# Reshaping a nanobody against a pentapeptide repeat protein

The target is a pentapeptide repeat-containing protein from *Nonomuraea*, possibly just one domain of it. The site spans a short strand and neighbouring loops, mixing hydrophobic and acidic side chains.

Target sequence: MFGTTTFIDVAFIEATFNSGTTFGWATFTGFAFFDGAAFSGDAGFEGATGLEGAKLHDVRIAPAEVERRWPAAWREEPSVDGWRTLRLAAEPSGGPEDSGG

Starting nanobody: QVQLVESGGGLAQAGGSLRLSCAASGRTLSDYSVAWFRQPPGKEREFVAAGSASGRFTYYADSVKGRFTISRDNAKNTVYLQMNSLKPEDTAVYYCAASHKSYSGYYGGFGYWGQGTQVTVSS

Folding the sequences together gives this model.
């Protein structure tokens, strides 16, 4: 059990994560919107909690040889042209949830 | 850095309408998501609505779905909250907040906030 940062109601809508972005050991409460976000570099969510209800519509993951660790609640899937996307692990293969609160 | 100023608050009757504006200066809102929050008397601040920079994604708290509409006019550098079918429970100070869509090396959230505008809905 290690130190944590707590986020309440975060929005990374259409955000671009270009490098060294980590949410390791963070606790997310309230909403967590990632719709349209793009991950170009490393991404770390090791130990992160509270992301089972995150909005992940149209998340884009660039094809790159970088380290990415997603929460167990998310799964990375192929998309188009070598890009990848994210889904909630509990969802069937398909689209992300619609936008909206 | 972006500065935000809310306006359009005031007194309304239950069932009435108000339109709030969130005018930005210093930076264009074309690269920002904007959200509305409110703080009812004696309660913690709560989420109301949000819209993405592109307009592709909108979000509403369950308590306001179907009654409130967020919109933006980038030419006027302004985001609006149209509030219809107002209820006394909508009484609060309303804040707009902005989040730049490019993030690097930090934990994000809404980092820029207006000073708030009071909305009072009488029964």
């Amino acid at each position: 059990m290690f130190g944590t940062t707590t986020f309440i109601d975060v929005a990374f809508i259409e955000a671009t994560f270009n490098s060294g972005t980590t949410f390791g050991w963070a606790t997310f409460t309230g909403f967590a919107f990632f719709d349209g976000a793009a991950f170009s570099g490393d991404a770390g969510f090791e130990g992160a909690t509270g992301l089972e209800g995150a909005k992940l519509h149209d998340v884009r993951i660039a094809p790159a040889e970088v380290e990415r660790r997603w929460p167990a609640a998310w799964r990375e899937e192929p998309s188009v042209d070598g890009w990848r996307t994210l889904r909630l692990a509990a969802e069937p293969s398909g689209g992300p949830e619609d936008s909206g609160g | 850095q972006v500065q935000l100023v809310e306006s359009g608050g005031g007194l309304a009757q239950a069932g009435g309408s108000l339109r709030l504006s969130c005018a930005a200066s210093g930076r264009t809102l074309s690269d920002y998501s904007v959200a509305w929050f409110r703080q009812p008397p004696g309660k913690e601040r709560e989420f109301v609505a949000a819209g993405s920079a592109s307009g592709r994604f909108t979000y509403y708290a369950d308590s306001v779905k179907g009654r409130f509409t967020i919109s933006r006019d980038n030419a006027k550098n302004t985001v609006y909250l149209q509030m219809n079918s107002l209820k006394p429970e909508d009484t609060a100070v309303y804040y707009c907040a902005a989040s730049h869509k490019s993030y690097s090396g930090y934990y994000g959230g809404f980092g820029y906030w207006g000073q708030g505008t009071q909305v009072t809905v009488s029964s």

All structures and binding changes here are computational predictions, not observations. Numbering runs sequentially along each chain rather than following an antibody scheme.

At the start, the nanobody's framework residues Phe37 and Phe47 rest on target Phe31. Its CDR2 loop covers target Ile13, Glu14 and Asp35, while CDR3 lies along target Ala11 to Phe17. Each variant mutates the best design so far and is compared with it.

## 1. Tyr103→Ile

Does Tyr103→Ile help, hurt or make no difference?

Prediction: Little difference. In CDR3, tyrosine packs against target Phe12 and Phe17 and hydrogen-bonds with the backbone of Ala11 and Thr16. Isoleucine keeps only the Phe17 contact, suggesting the ring is dispensable. The starting design stays.

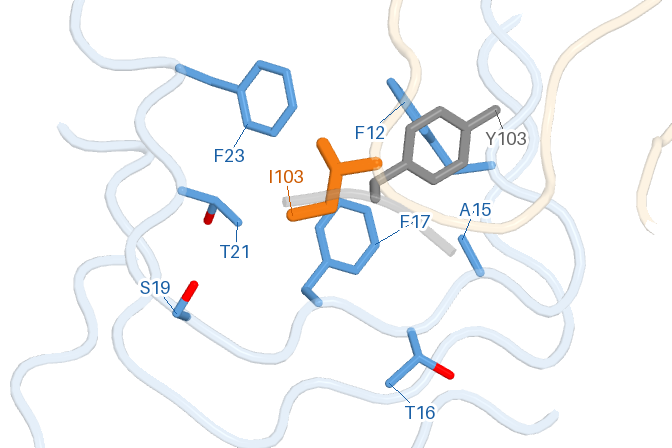
Tyr103→Ile near target Phe12, Thr16 and Phe17, with the old side chain gray, the new one orange and target residues blue. Throughout, dashed lines are the polar contacts of just the one model drawn; the description keeps to bonds found in a majority of the models.

## 2. Tyr103→Thr

Is Tyr103→Thr a stronger or weaker predicted binder?

Prediction: Stronger, and it is carried forward. Threonine gives up tyrosine's hydrogen bonds and sits against target Ala15 and Phe17. A small polar group may suit this spot, though the contacts don't explain its edge over isoleucine.

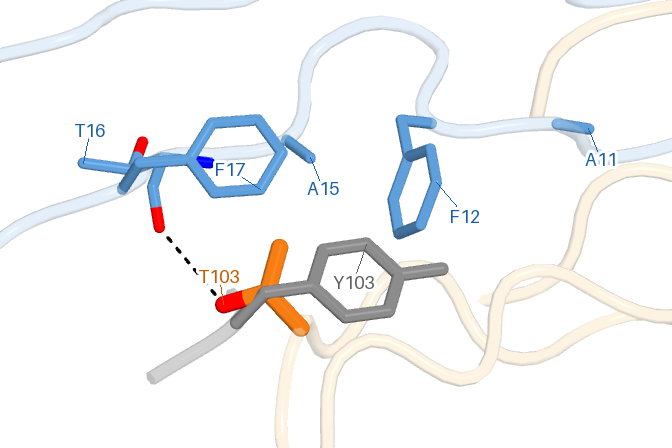
Tyr103→Thr beside target Phe12, Ala15 and Phe17.

## 3. Tyr59→Trp

Should Tyr59→Trp bind more tightly or loosely?

Prediction: Much more loosely. This CDR2 tyrosine lies against target Ile13, Phe33 and Lys55 and hydrogen-bonds to Asp35. Tryptophan yields no reliable pose, perhaps because it is bulkier and lacks the hydroxyl.

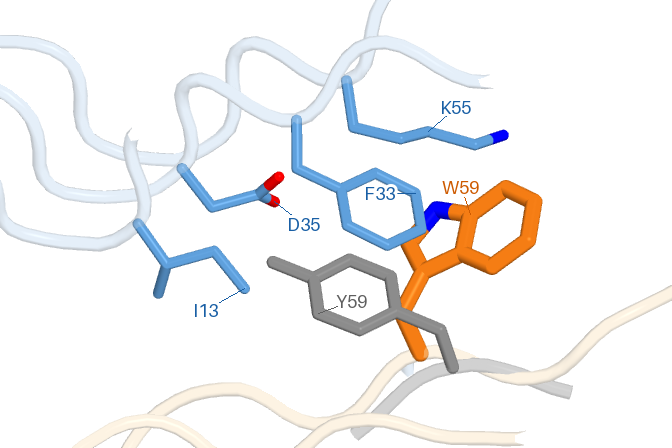
Tyr59→Trp among target Ile13, Phe33, Asp35 and Lys55.

## 4. Phe57→Met and Tyr106→Gln

Do Phe57→Met and Tyr106→Gln help or hurt?

Prediction: They hurt badly. In CDR2, methionine keeps phenylalanine's contacts with target Ile13, Glu14, Asp35 and Gly36. In CDR3, glutamine loses tyrosine's hold on target Gly20 and Thr21. The salt bridge from binder Arg56 to target Asp58 also goes, and either mutation could be responsible.

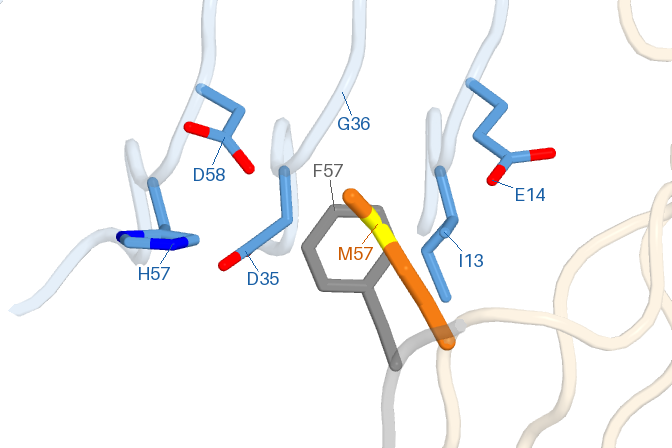
Phe57→Met near target Ile13, Glu14 and Asp35.

## 5. Gly108→Val

Does Gly108→Val strengthen or weaken predicted binding?

Prediction: It weakens it. Valine gains contact with target Phe12, but glycine's backbone hydrogen bond to target Ala11 disappears, and binder Phe37 leaves target Phe31. A branched side chain probably stops CDR3 from lying so close.

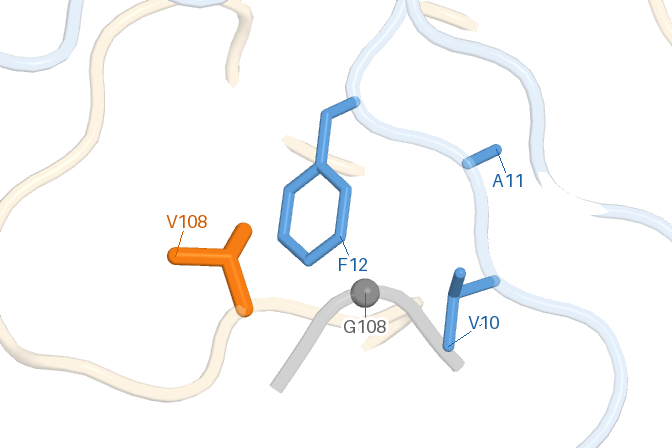
Gly108→Val beside target Val10, Ala11 and Phe12.

## 6. Ser99→Leu and Tyr107→Met

Is the expected grip tighter or looser with Ser99→Leu and Tyr107→Met?

Prediction: Looser. Both original CDR3 residues only graze the target. Leucine now packs against target Ala11, but methionine finds no lasting contact, and binder Ser52 slips off target Ile13.

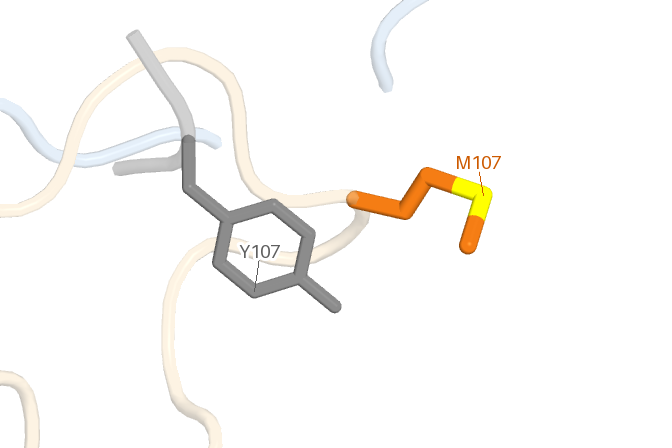
Tyr107→Met, with the old binder laid onto the new pose and no target residue close enough to draw.

## 7. Phe57→Ile and Gly109→Ser

Are Phe57→Ile and Gly109→Ser helpful, harmful or neutral?

Prediction: Very harmful, with no trustworthy pose. Gly109 in CDR3 only brushes target Asp9 and Val10, whereas Phe57 covers the patch around target Ile13. Losing the ring is a plausible cause, but it isn't isolated.

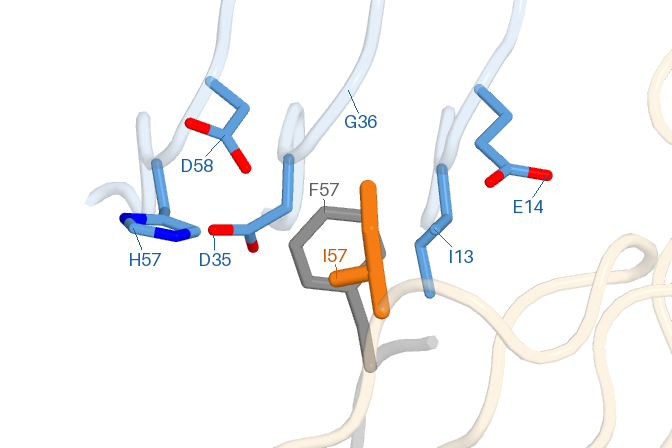
Phe57→Ile near target Ile13, Glu14 and Asp35.

## 8. Tyr106→Phe and Gly109→Pro

Do Tyr106→Phe and Gly109→Pro make a stronger or weaker predicted binder?

Prediction: Much weaker. Phenylalanine loses tyrosine's hydrogen bond to the backbone of target Gly20 and its contact with Thr21. Proline settles against target Val10, but its rigidity may distort CDR3.

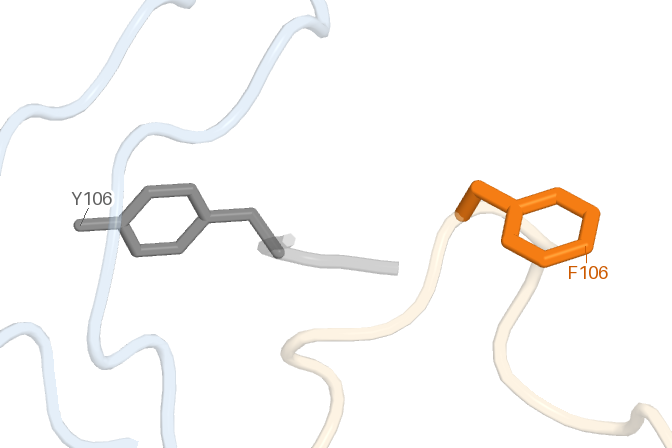
Tyr106→Phe, with the old binder laid onto the new pose and no target residue within drawing range.

## 9. Phe57→Trp

Should Phe57→Trp tighten or loosen binding?

Prediction: Neither, so Phe57 stays. Tryptophan still covers target Ile13, Glu14 and Asp35, trading Gly36 for His57 and Asp58. There seems to be room for a larger ring, but no reward.

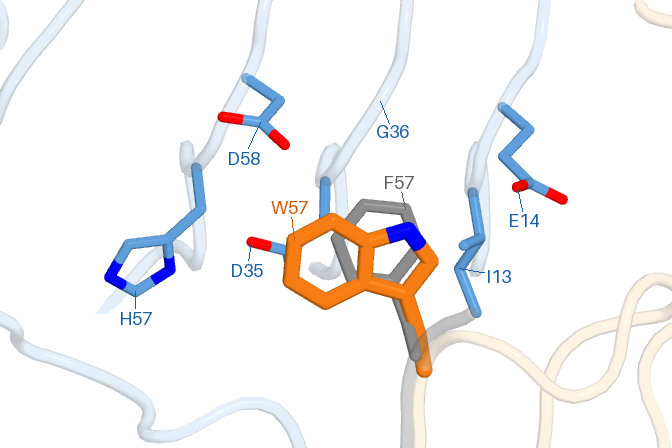
Phe57→Trp near target Ile13, His57 and Asp58.

## 10. Phe57→Tyr and Gly109→Glu

Do Phe57→Tyr and Gly109→Glu help or hurt?

Prediction: They help, and both are kept. Tyrosine preserves phenylalanine's packing and adds a hydrogen bond to target Asp58. Glutamate reaches the target's strand, lying against Phe7 and hydrogen-bonding to the backbone of Ile8. Either or both could supply the gain.

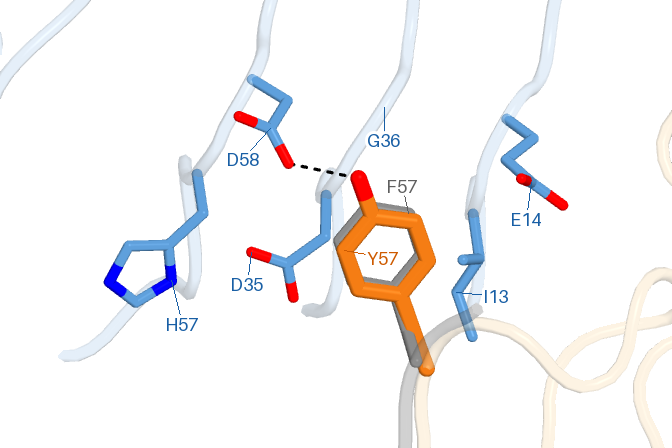
Phe57→Tyr near target Ile13, Asp35 and Asp58.

## 11. Tyr57→Phe and Phe110→Met

Is predicted binding stronger or weaker with Tyr57→Phe and Phe110→Met?

Prediction: Far weaker. Removing the hydroxyl costs the bond to target Asp58. In CDR3, Phe110 rests on target Ala11 and Phe31, while methionine only skims Ala11. Binder Glu109 also loses its bond to target Ile8, hinting that the neighbouring ring steadies the loop.

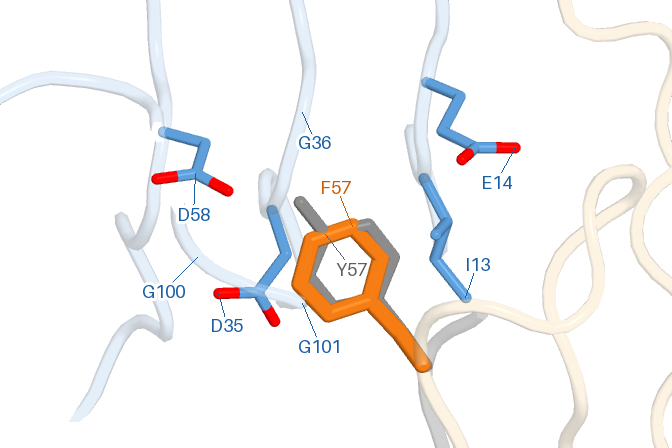
Tyr57→Phe near target Ile13, Asp35 and Asp58.

## 12. Ser54→Asn and Phe110→Arg

Should Ser54→Asn and Phe110→Arg bind more tightly or loosely?

Prediction: Much more loosely. In CDR2, asparagine retains serine's hydrogen bond to target Glu14. Arginine abandons target Ala11 and Phe31, the pose shifts, and other CDR3 contacts fall away. A charge likely suits this hydrophobic patch poorly.

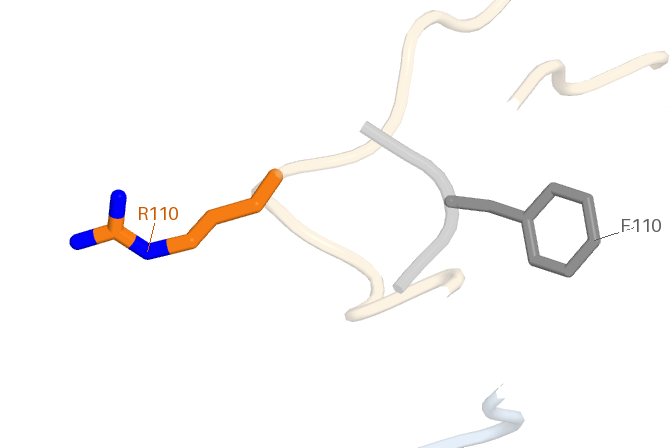
Phe110→Arg, with the old binder laid onto the new pose and no target residue near enough to show.

## 13. Tyr57→Asp and Tyr106→Glu

Are Tyr57→Asp and Tyr106→Glu helpful, harmful or neutral?

Prediction: Very harmful. Neither new residue holds the target, and the nanobody shifts. By now Tyr106 only grazes target Phe7, so the likelier cause is swapping Tyr57's ring for a negative charge near target Glu14, Asp35 and Asp58.

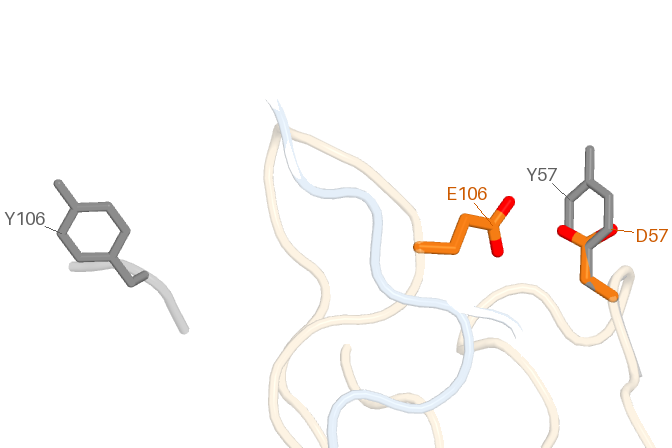
Tyr57→Asp and Tyr106→Glu, with the old binder laid onto the new pose and no target residue close enough to draw.

## 14. Tyr57→Arg and Tyr107→Phe

Do Tyr57→Arg and Tyr107→Phe strengthen or weaken predicted binding?

Prediction: They weaken it greatly, leaving no reliable pose. Tyr107 has only a glancing contact with target Phe12 to lose. Arginine would complement the target's nearby acids, so this suggests, without proving, that the ring at 57 matters more than charge.

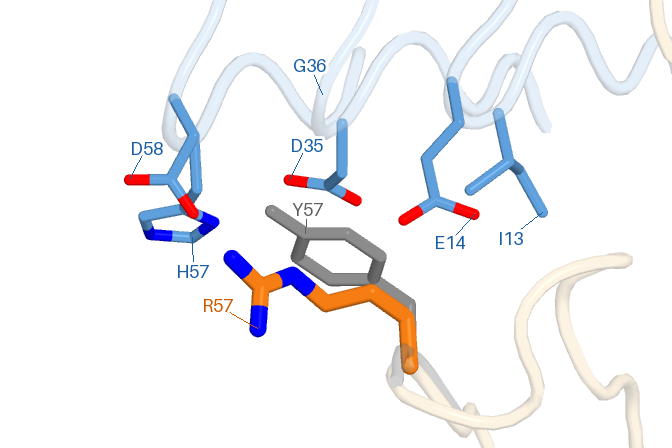
Tyr57→Arg laid onto the earlier design's pose, near target Glu14, Asp35 and Asp58.

## 15. Arg56→Pro and Tyr106→Trp

Is the expected grip tighter or looser with Arg56→Pro and Tyr106→Trp?

Prediction: Far looser. Proline removes CDR2's salt bridge to target Asp58. Tryptophan reaches target Phe12 and Phe17, but binder Thr103 loses Phe17, so the new ring may simply displace an existing contact.

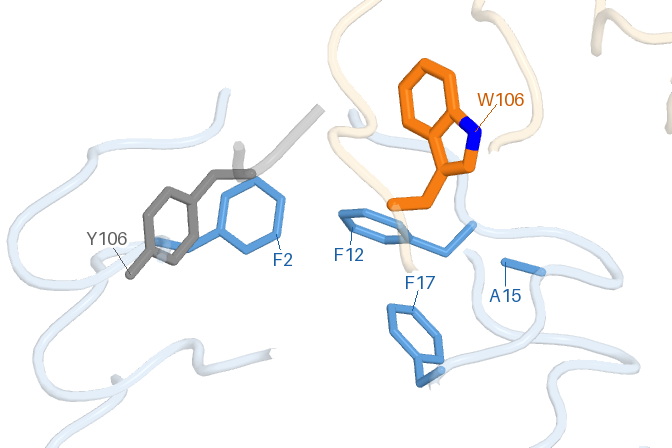
Tyr106→Trp near target Phe12 and Phe17, with the old binder laid onto the new pose.

## 16. Tyr107→Asn and Gly111→Ser

Do Tyr107→Asn and Gly111→Ser help or hurt?

Prediction: They help, and both are kept. Asparagine packs against target Phe7, where tyrosine only brushed Phe12. CDR3 position 111 has no stable target contact before or after, though serine might influence the loop's shape. Their contributions can't be separated.

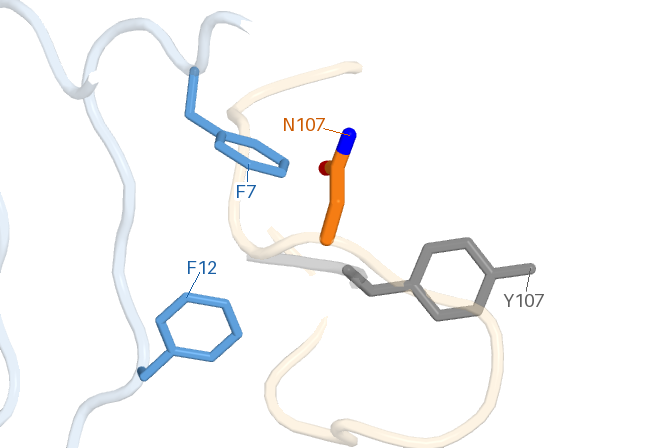
Tyr107→Asn beside target Phe7 and Phe12.

## 17. Glu109→Asp and Phe110→Asp

Do Glu109→Asp and Phe110→Asp make a stronger or weaker predicted binder?

Prediction: Weaker. Position 109 lets go of target Phe7 and Ile8, and 110 of target Asp9, Ala11 and Phe31. The pose shifts, and binder Ser104 and Tyr106 gain contacts while Thr103 loses its own. Aspartate is probably too short at 109 and too polar at 110.

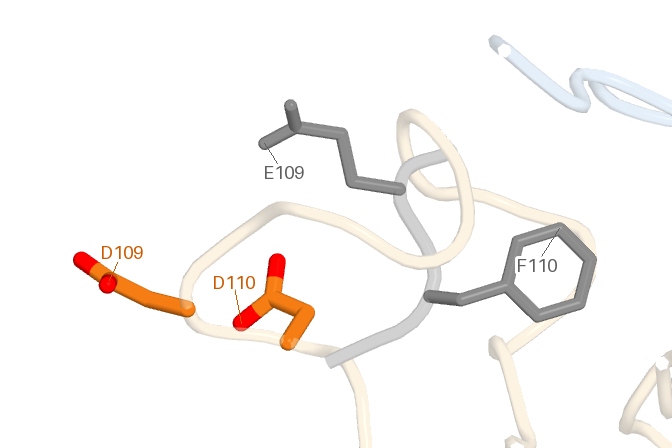
Glu109→Asp and Phe110→Asp, with the old binder laid onto the new pose and no target residue within drawing range.

## What this target wants

The best design overall is variant 16, combining Phe57→Tyr, Tyr103→Thr, Tyr107→Asn, Gly109→Glu and Gly111→Ser. It is predicted to bind far better than the start, with a confidently modelled interface.

Final nanobody: QVQLVESGGGLAQAGGSLRLSCAASGRTLSDYSVAWFRQPPGKEREFVAAGSASGRYTYYADSVKGRFTISRDNAKNTVYLQMNSLKPEDTAVYYCAASHKSTSGYNGEFSYWGQGTQVTVSS

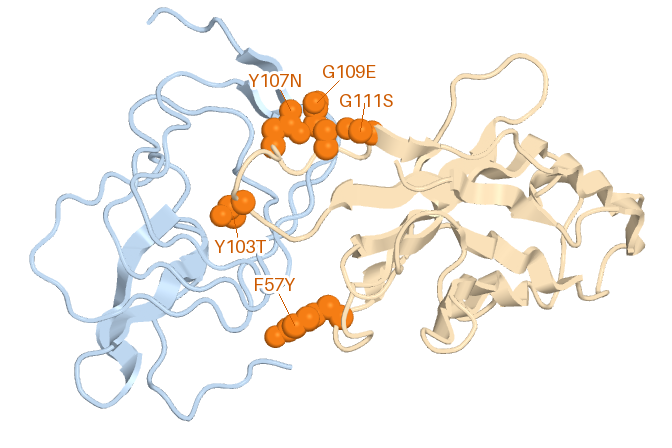
The final complex, with the target pale blue, the binder pale orange and side chains that differ from the start as orange spheres.

The predictions favor aromatic rings over the target's hydrophobic surface: binder Phe37, Phe47 and Phe110 on target Phe31, and binder Tyr57 and Tyr59 on target Ile13. Polar groups pair with the adjacent target acids, with binder Ser54 meeting Glu14, Tyr59 meeting Asp35, and Arg56 and Tyr57 meeting Asp58.

In CDR3, they favor a small threonine at 103, which in the final design packs against target Phe12 and Phe17 and hydrogen-bonds to the backbone of Thr16. Glycine at 108 allows backbone pairing with target Ala11, and Asn107 and the longer Glu109 reach target Phe7.

They argue against tryptophan at 59 and valine at 108. Replacing the ring at 57 or 110 with a nonaromatic side chain, or removing Arg56, also looks costly, though that evidence comes only from paired mutations.